The target was DNA primase from Gammaproteobacteria, the enzyme that makes RNA primers for DNA replication, and the sequence used may represent only one domain. Its binding site lay on a group of strands and their connecting loops, beside a helix.

Target sequence: MAGQIPQRFIDDLLARTDVVEIVGERVKLKRAGRNHSGLCPFHQEKSPSFTVSADKQFYHCFGCGAHGNALRFLMEYDRLRFPEAVEHLAARLGLEVPREGTTIPISRRASASARKASICWNWRRASSASV

Starting nanobody: QVQLVESGGGLVQTGDSLRLSCAASGRTDSILDMGWFRQAPGKERELVAAIHVTYGMTYYADFAKGRFTISRDNAKNMLYLRMSSLKPEDTAVYYCAARTQISSSLRPRYIVYWGQGTQVTVSS

Predicted starting complex, target first:
Amino acid sequence: MAGQIPQRFIDDLLARTDVVEIVGERVKLKRAGRNHSGLCPFHQEKSPSFTVSADKQFYHCFGCGAHGNALRFLMEYDRLRFPEAVEHLAARLGLEVPREGTTIPISRRASASARKASICWNWRRASSASV
Amino acid sequence: QVQLVESGGGLVQTGDSLRLSCAASGRTDSILDMGWFRQAPGKERELVAAIHVTYGMTYYADFAKGRFTISRDNAKNMLYLRMSSLKPEDTAVYYCAARTQISSSLRPRYIVYWGQGTQVTVSS
């Protein structure tokens, strides 16, 4: 039920997920070389400044600075909490989300929404190294 | 704290080229992206071009596409804007900007640092 999702499962999940696909289901993207671009879904703009990199598995908005991986995008766009975003991606791959350890890491509530950028940093390094 | 110093502005003629430089110093490890903005008299400051510091993704405003090139030398913390085929409409003060992230929430908060600006004047 409640418990920590293993970091290795999160790493594997992101390695099997294409951020271009996840974002593209929600945002109209146009191919631009090795990247894709479109209007940012997180702020209002007339000129496309929202960029998605297939190579880096990362999005970045040059307008508002919104950025991250597929989990971050789901959390912000679909307004999902971290476990819900993990379950969403796992369901797409037909996987069950494993749970280990204690049910509620206290720091997670203060961090479930706030510390998420630092989690993204760790994910990017692990995934990029394997590709 | 980040300090930005622009150079390379001046008076040129229509059709000329010019390269702007911006030296970044201070706490530069937190910079997410950097960009060039410009402001003509009586107009609002507008984004010209930007570059992602880590991954090198770039953005160009429509008026800059095909004429301007943004680049960065990571080792020297230098940002460049090469401007070619300059027009009188490009006359403005050009500002270097660096956006730093100060929050790791879903909606990160940012501080933007600005240089003093460098004047570019394109005569007809």

Residues are numbered sequentially along each chain, without an antibody numbering scheme. Every swap was made in the binder and judged against the baseline, the best design up to that point. All structures and effects on binding were computed, and none was tested by experiment.

## Mutant 1: positions 55 and 59

Tyr55→Ile and Tyr59→Thr replaced two aromatic residues in CDR2. Tyr55 had rested against target Lys56 and Phe58, while Tyr59 had hydrogen-bonded to target Ser47 and touched Ser49 and Phe62. Predicted affinity fell sharply, and no reliable complex emerged. The shorter, branched side chains may have left gaps, although neither swap could be blamed individually.

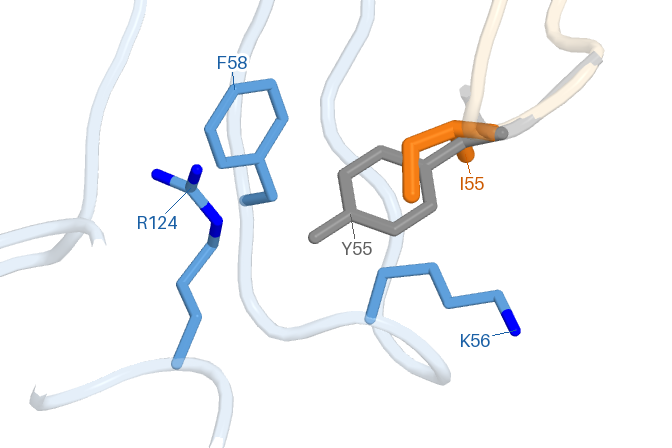
Tyr55→Ile, overlaid on the baseline pose near target Lys56, Phe58 and Arg124, with the old side chain gray, the new one orange and target residues blue. In every panel, a dashed line is a polar contact in that particular model; only those that persist from model to model count as bonds in the text.

## Mutant 2: position 59

Tyr59→Val alone removed the ring and hydroxyl that met target Ser47, Ser49 and Phe62. The mutant was predicted to bind far worse and could not be placed with confidence. Valine is hydrophobic, but it probably lacked the reach of tyrosine and could not replace its side-chain hydrogen bond.

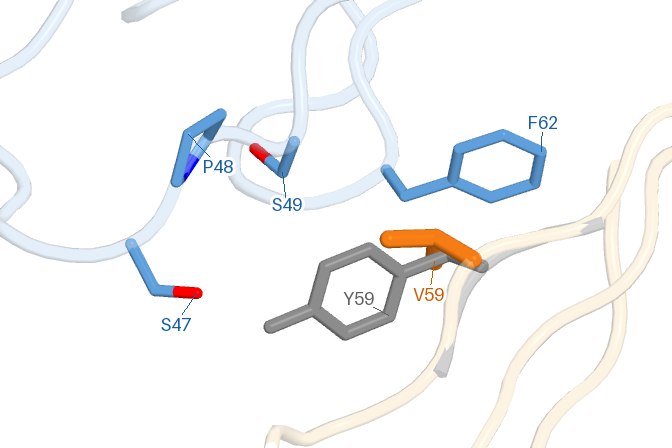
Tyr59→Val, overlaid on the baseline pose near target Ser47, Ser49 and Phe62.

## Mutant 3: positions 32 and 99

Leu32→Phe in CDR1 accompanied Arg99→Lys in CDR3. Leu32 had contacted target His60 and His67, and Arg99 had hydrogen-bonded to the target backbone at Cys61, Phe62 and Gly63. The pair ranked far worse, with no dependable pose. Lysine keeps the charge but lacks the broad guanidinium group that can bridge several carbonyls, a plausible cause that this double swap did not isolate.

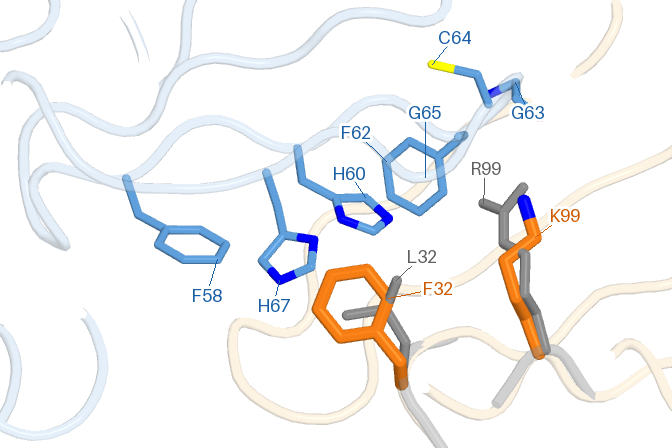
Arg99→Lys and Leu32→Phe, overlaid on the baseline pose near target His60, Phe62, Gly63 and His67.

## Mutant 4: position 52

His52→Trp enlarged a CDR2 residue that sat against target Phe58, His60 and Phe62. The swap was expected to hurt greatly, and the binder's placement became uncertain. There may have been too little room for an indole among the three target rings.

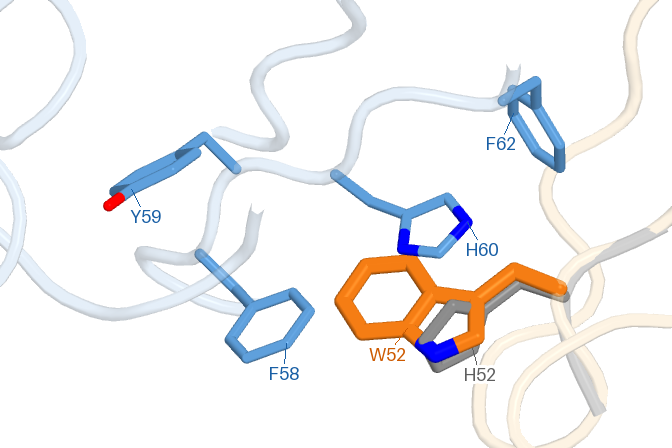
His52→Trp, overlaid on the baseline pose near target Phe58, His60 and Phe62.

## Mutant 5: positions 50 and 59

Ala50→Gly and Tyr59→Gly stripped away two CDR2 side chains that touched target Phe62, the tyrosine also reaching Ser47 and Ser49. The mutant underperformed in silico and gave no trustworthy pose. Lost packing and a looser backbone were likely contributors, though the contacts did not explain why the penalty was milder than with Val59.

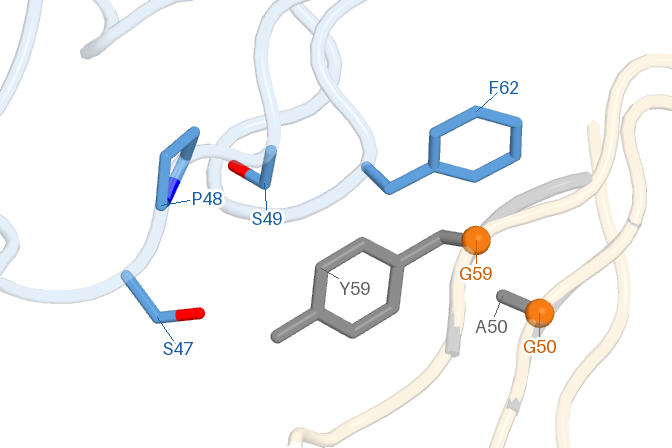
Tyr59→Gly and Ala50→Gly, overlaid on the baseline pose near target Ser47, Ser49 and Phe62.

## Mutant 6: position 52

His52→Ser put a small polar residue where the imidazole had met target Phe58, His60 and Phe62. Predicted affinity rose, and this mutant became the baseline.

Ser52 still touched target His60 and Phe62, but the pose shifted. Binder Asp33 and Phe37 reached target Trp123, and binder Thr54 met target Phe58. In exchange, binder Tyr59, Gln101 and Ser104 lost contacts with target Ser49, His67 and Arg72, respectively. Together with the tryptophan result, this suggested that less bulk at position 52 let the binder settle more favorably.

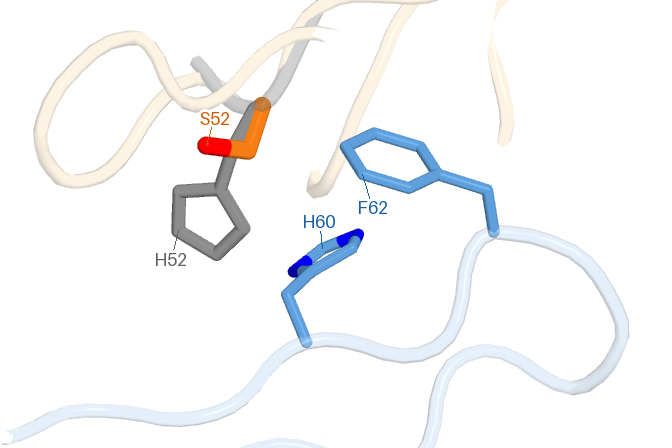
His52→Ser near target His60 and Phe62, with the earlier binder overlaid on the new pose.

## Mutant 7: positions 52 and 55

Ser52→His restored the imidazole beside target His60 and Phe62, while Tyr55→Glu replaced the ring lying on target Lys56 and Phe58. The mutant ranked far below the baseline, and no convincing complex was obtained. Histidine may have brought back the crowding, and a carboxylate may have suited Phe58 poorly despite the nearby lysine.

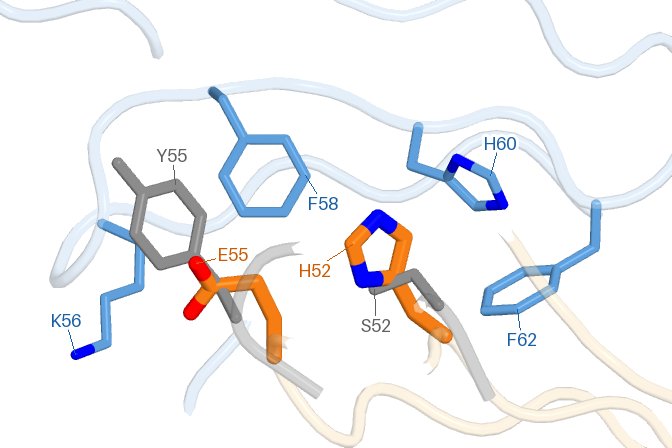
Ser52→His and Tyr55→Glu near target Lys56, Phe58, His60 and Phe62.

## Mutant 8: positions 32 and 52

Leu32→Arg was combined with Ser52→Gly. Leu32 had lain against target His60, Gly65 and His67, and Ser52 against His60 and Phe62. Predicted affinity dropped steeply, leaving the pose unresolved. Burying a charge between histidines could have been costly, as could losing the serine's packing, and the two effects were not separable.

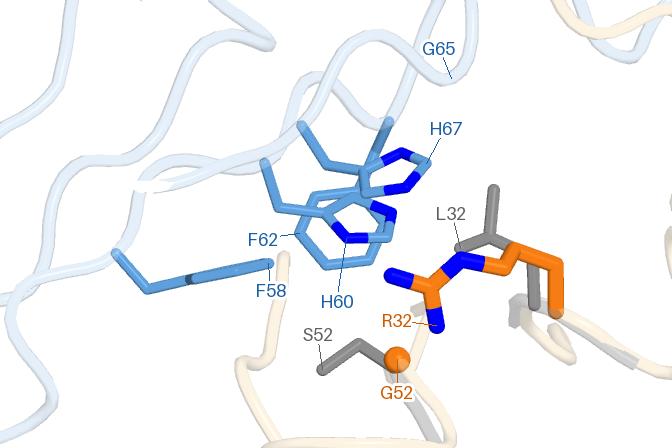
Leu32→Arg and Ser52→Gly near target His60, Phe62, Gly65 and His67.

## Mutant 9: positions 52 and 100

Ser52→His, next to target His60 and Phe62, was paired with Thr100→Val at a CDR3 position without lasting target contact. The mutant was predicted to bind much worse.

His52 again touched all three target rings, and Val100 stayed out of contact. Binder Met57 gained target Phe58 and binder Tyr59 regained Ser49, while binder Thr54 lost Phe58. Extra contacts therefore did not guarantee a better rank. The result agreed with a preference for serine, although valine might also have disturbed CDR3.

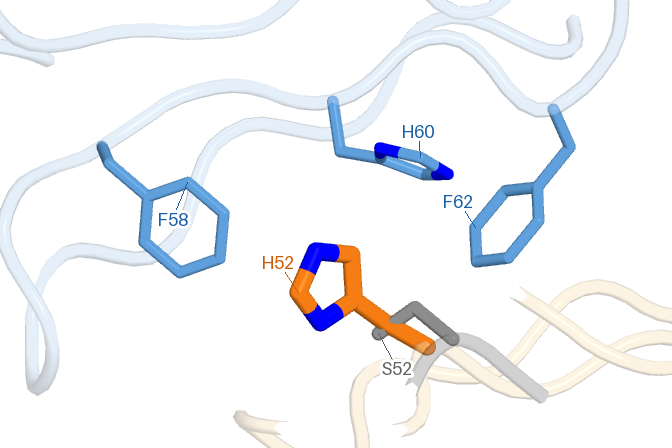
Ser52→His near target Phe58, His60 and Phe62.

## Mutant 10: positions 50 and 106

Ala50→Arg lengthened a residue facing target Phe62, and Leu106→Pro altered a CDR3 residue lying on target Arg72, Met75 and Glu76 in the helix. The combination underperformed badly in silico, with no credible pose. Arginine may not have fitted the space that held a methyl group, or proline may have distorted the loop.

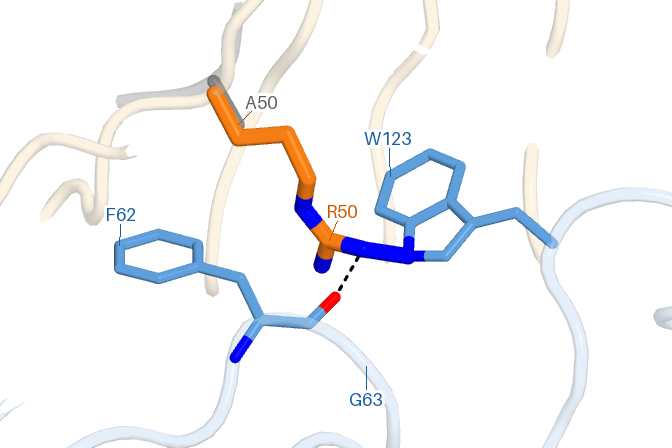
Ala50→Arg near target Phe62, Gly63 and Trp123.

## Mutant 11: positions 106 and 110

Leu106→Tyr and Tyr110→Leu exchanged residue types within CDR3. Leu106 had contacted target Arg72, Met75 and Glu76, while Tyr110 had rested on target Gly65 and hydrogen-bonded to its backbone. The mutant ranked better, and both swaps were carried forward.

Tyr106 made no persistent contact, Leu110 lay against target Trp121, and binder Met57 gained target Phe58. The new hydrophobic packing may have outweighed the lost hydrogen bond and helix contacts, but neither swap could be credited alone.

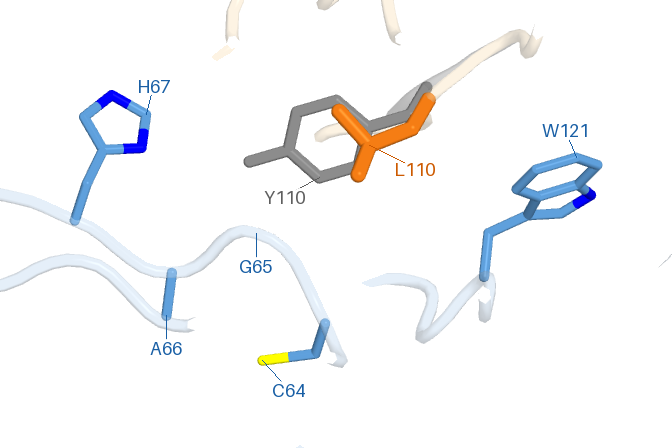
Tyr110→Leu near target Gly65, His67 and Trp121.

## Mutant 12: positions 32 and 55

Leu32→Phe changed the residue against target His60, Gly65 and His67, and Tyr55→Lys the one against target Lys56 and Phe58. The pair was predicted to bind better and became the new baseline.

Phe32 kept the same three partners. Lys55 still touched target Phe58 and formed a backbone hydrogen bond with Lys56. Binder Asp33 also gained target Phe62, binder Met57 gained Lys56, and binder Arg107 formed a salt bridge with Glu76. A flat ring may have suited the two histidines, while lysine's long aliphatic stem could have stood in for tyrosine. That Phe32 was tolerated here pointed toward Lys99 as the liability in mutant 3, albeit in a different background.

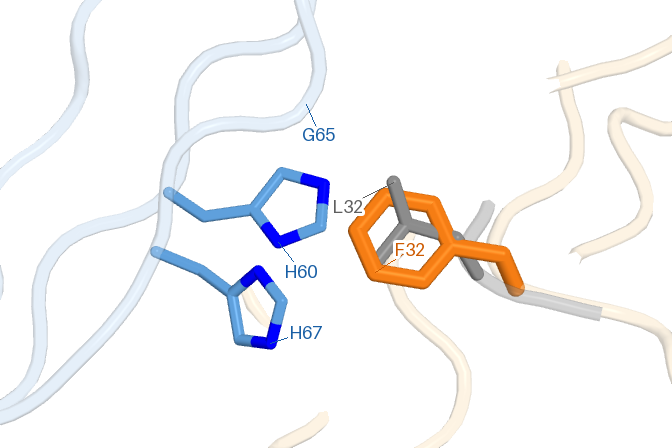
Leu32→Phe near target His60, Gly65 and His67.

## Mutant 13: position 99

Arg99→Gly removed a side chain that hydrogen-bonded to the target backbone at Phe62 and Gly63 and lay against Trp123. Predicted affinity fell heavily, and the complex could no longer be modelled reliably. This single swap supported the inference that arginine anchored CDR3 to the target loop.

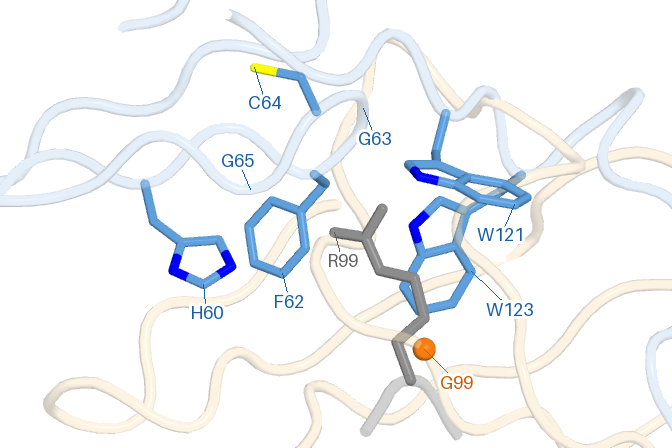
Arg99→Gly, overlaid on the baseline pose near target Phe62, Gly63 and Trp123.

## Mutant 14: position 105

Ser105→Asp added a negative charge at a CDR3 position that only grazed target His67. The swap was expected to hurt binding and was not kept.

Asp105 remained marginal, while binder Tyr106 gained a backbone hydrogen bond to target His67. Binder Arg107 lost its salt bridge with target Glu76, instead hydrogen-bonding to the backbone of Phe42 and approaching the like-charged Arg115. The penalty may thus have come indirectly, through rearrangement of the loop.

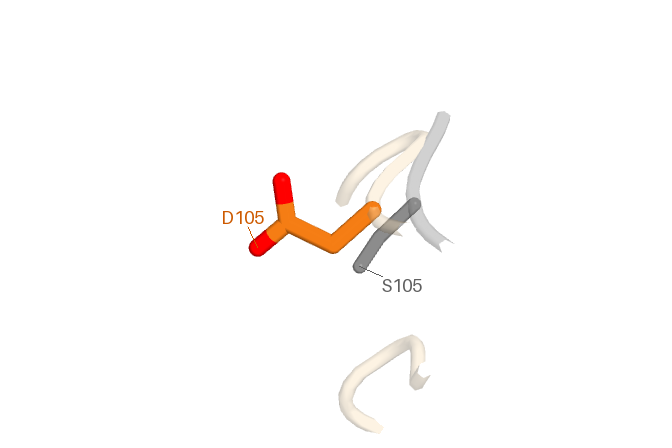
Ser105→Asp, with no target residue close enough to be drawn.

## Mutant 15: position 109

Arg109→Tyr replaced a CDR3 residue that had no sustained contact with the target. The mutant ranked worse and was set aside. Tyr109 made no lasting contact either, so the interface offered no explanation.

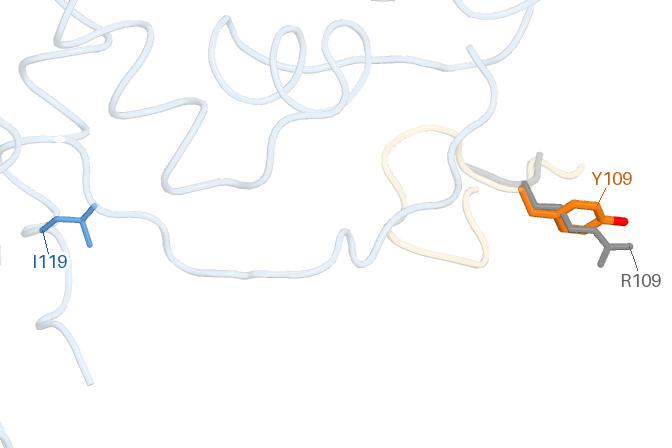
Arg109→Tyr near target Ile119.

## The final design and the target's preferences

Mutant 12 was the best design overall, carrying Leu32→Phe, His52→Ser, Tyr55→Lys, Leu106→Tyr and Tyr110→Leu. It ranked far better than the starting nanobody, and its interface was predicted with confidence.

Final sequence: QVQLVESGGGLVQTGDSLRLSCAASGRTDSIFDMGWFRQAPGKERELVAAISVTKGMTYYADFAKGRFTISRDNAKNMLYLRMSSLKPEDTAVYYCAARTQISSSYRPRLIVYWGQGTQVTVSS

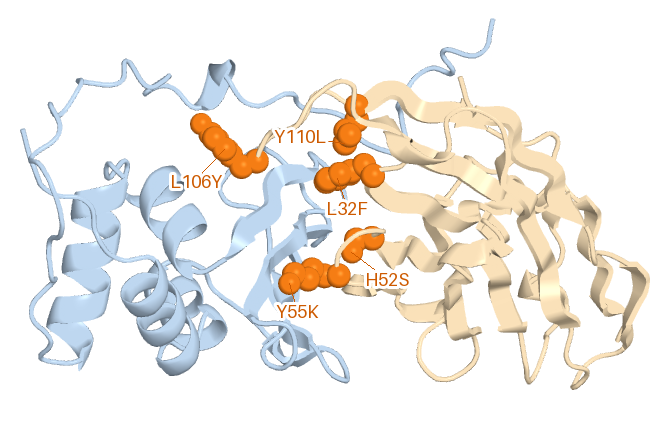
The final complex, with the target pale blue, the binder pale orange and the side chains that differ from the start as orange spheres.

The modelled interface centred on target Phe58, His60 and Phe62, covered by binder CDR2 and Asp33, whose side chain hydrogen-bonded to His60. Binder Met57 spread across the strands, and framework Phe37 and Leu47 met target Trp123. In CDR3, Tyr106 now contacted target His67 and Arg72, and Arg107 paired with Glu76.

The predictions most clearly favored arginine at binder position 99 for the target's loop backbone, tyrosine at 59 against target Phe62, and a small serine at 52. On evidence from paired swaps only, they also favored a hydrophobic ring at 32, lysine at 55, alanine at 50, and Tyr106 together with Leu110. They argued against bulky rings at 52, shortened side chains at 59 or 99, aspartate at 105 and tyrosine at 109, and, less certainly, against arginine at 32 or 50, isoleucine or glutamate at 55, and proline at 106.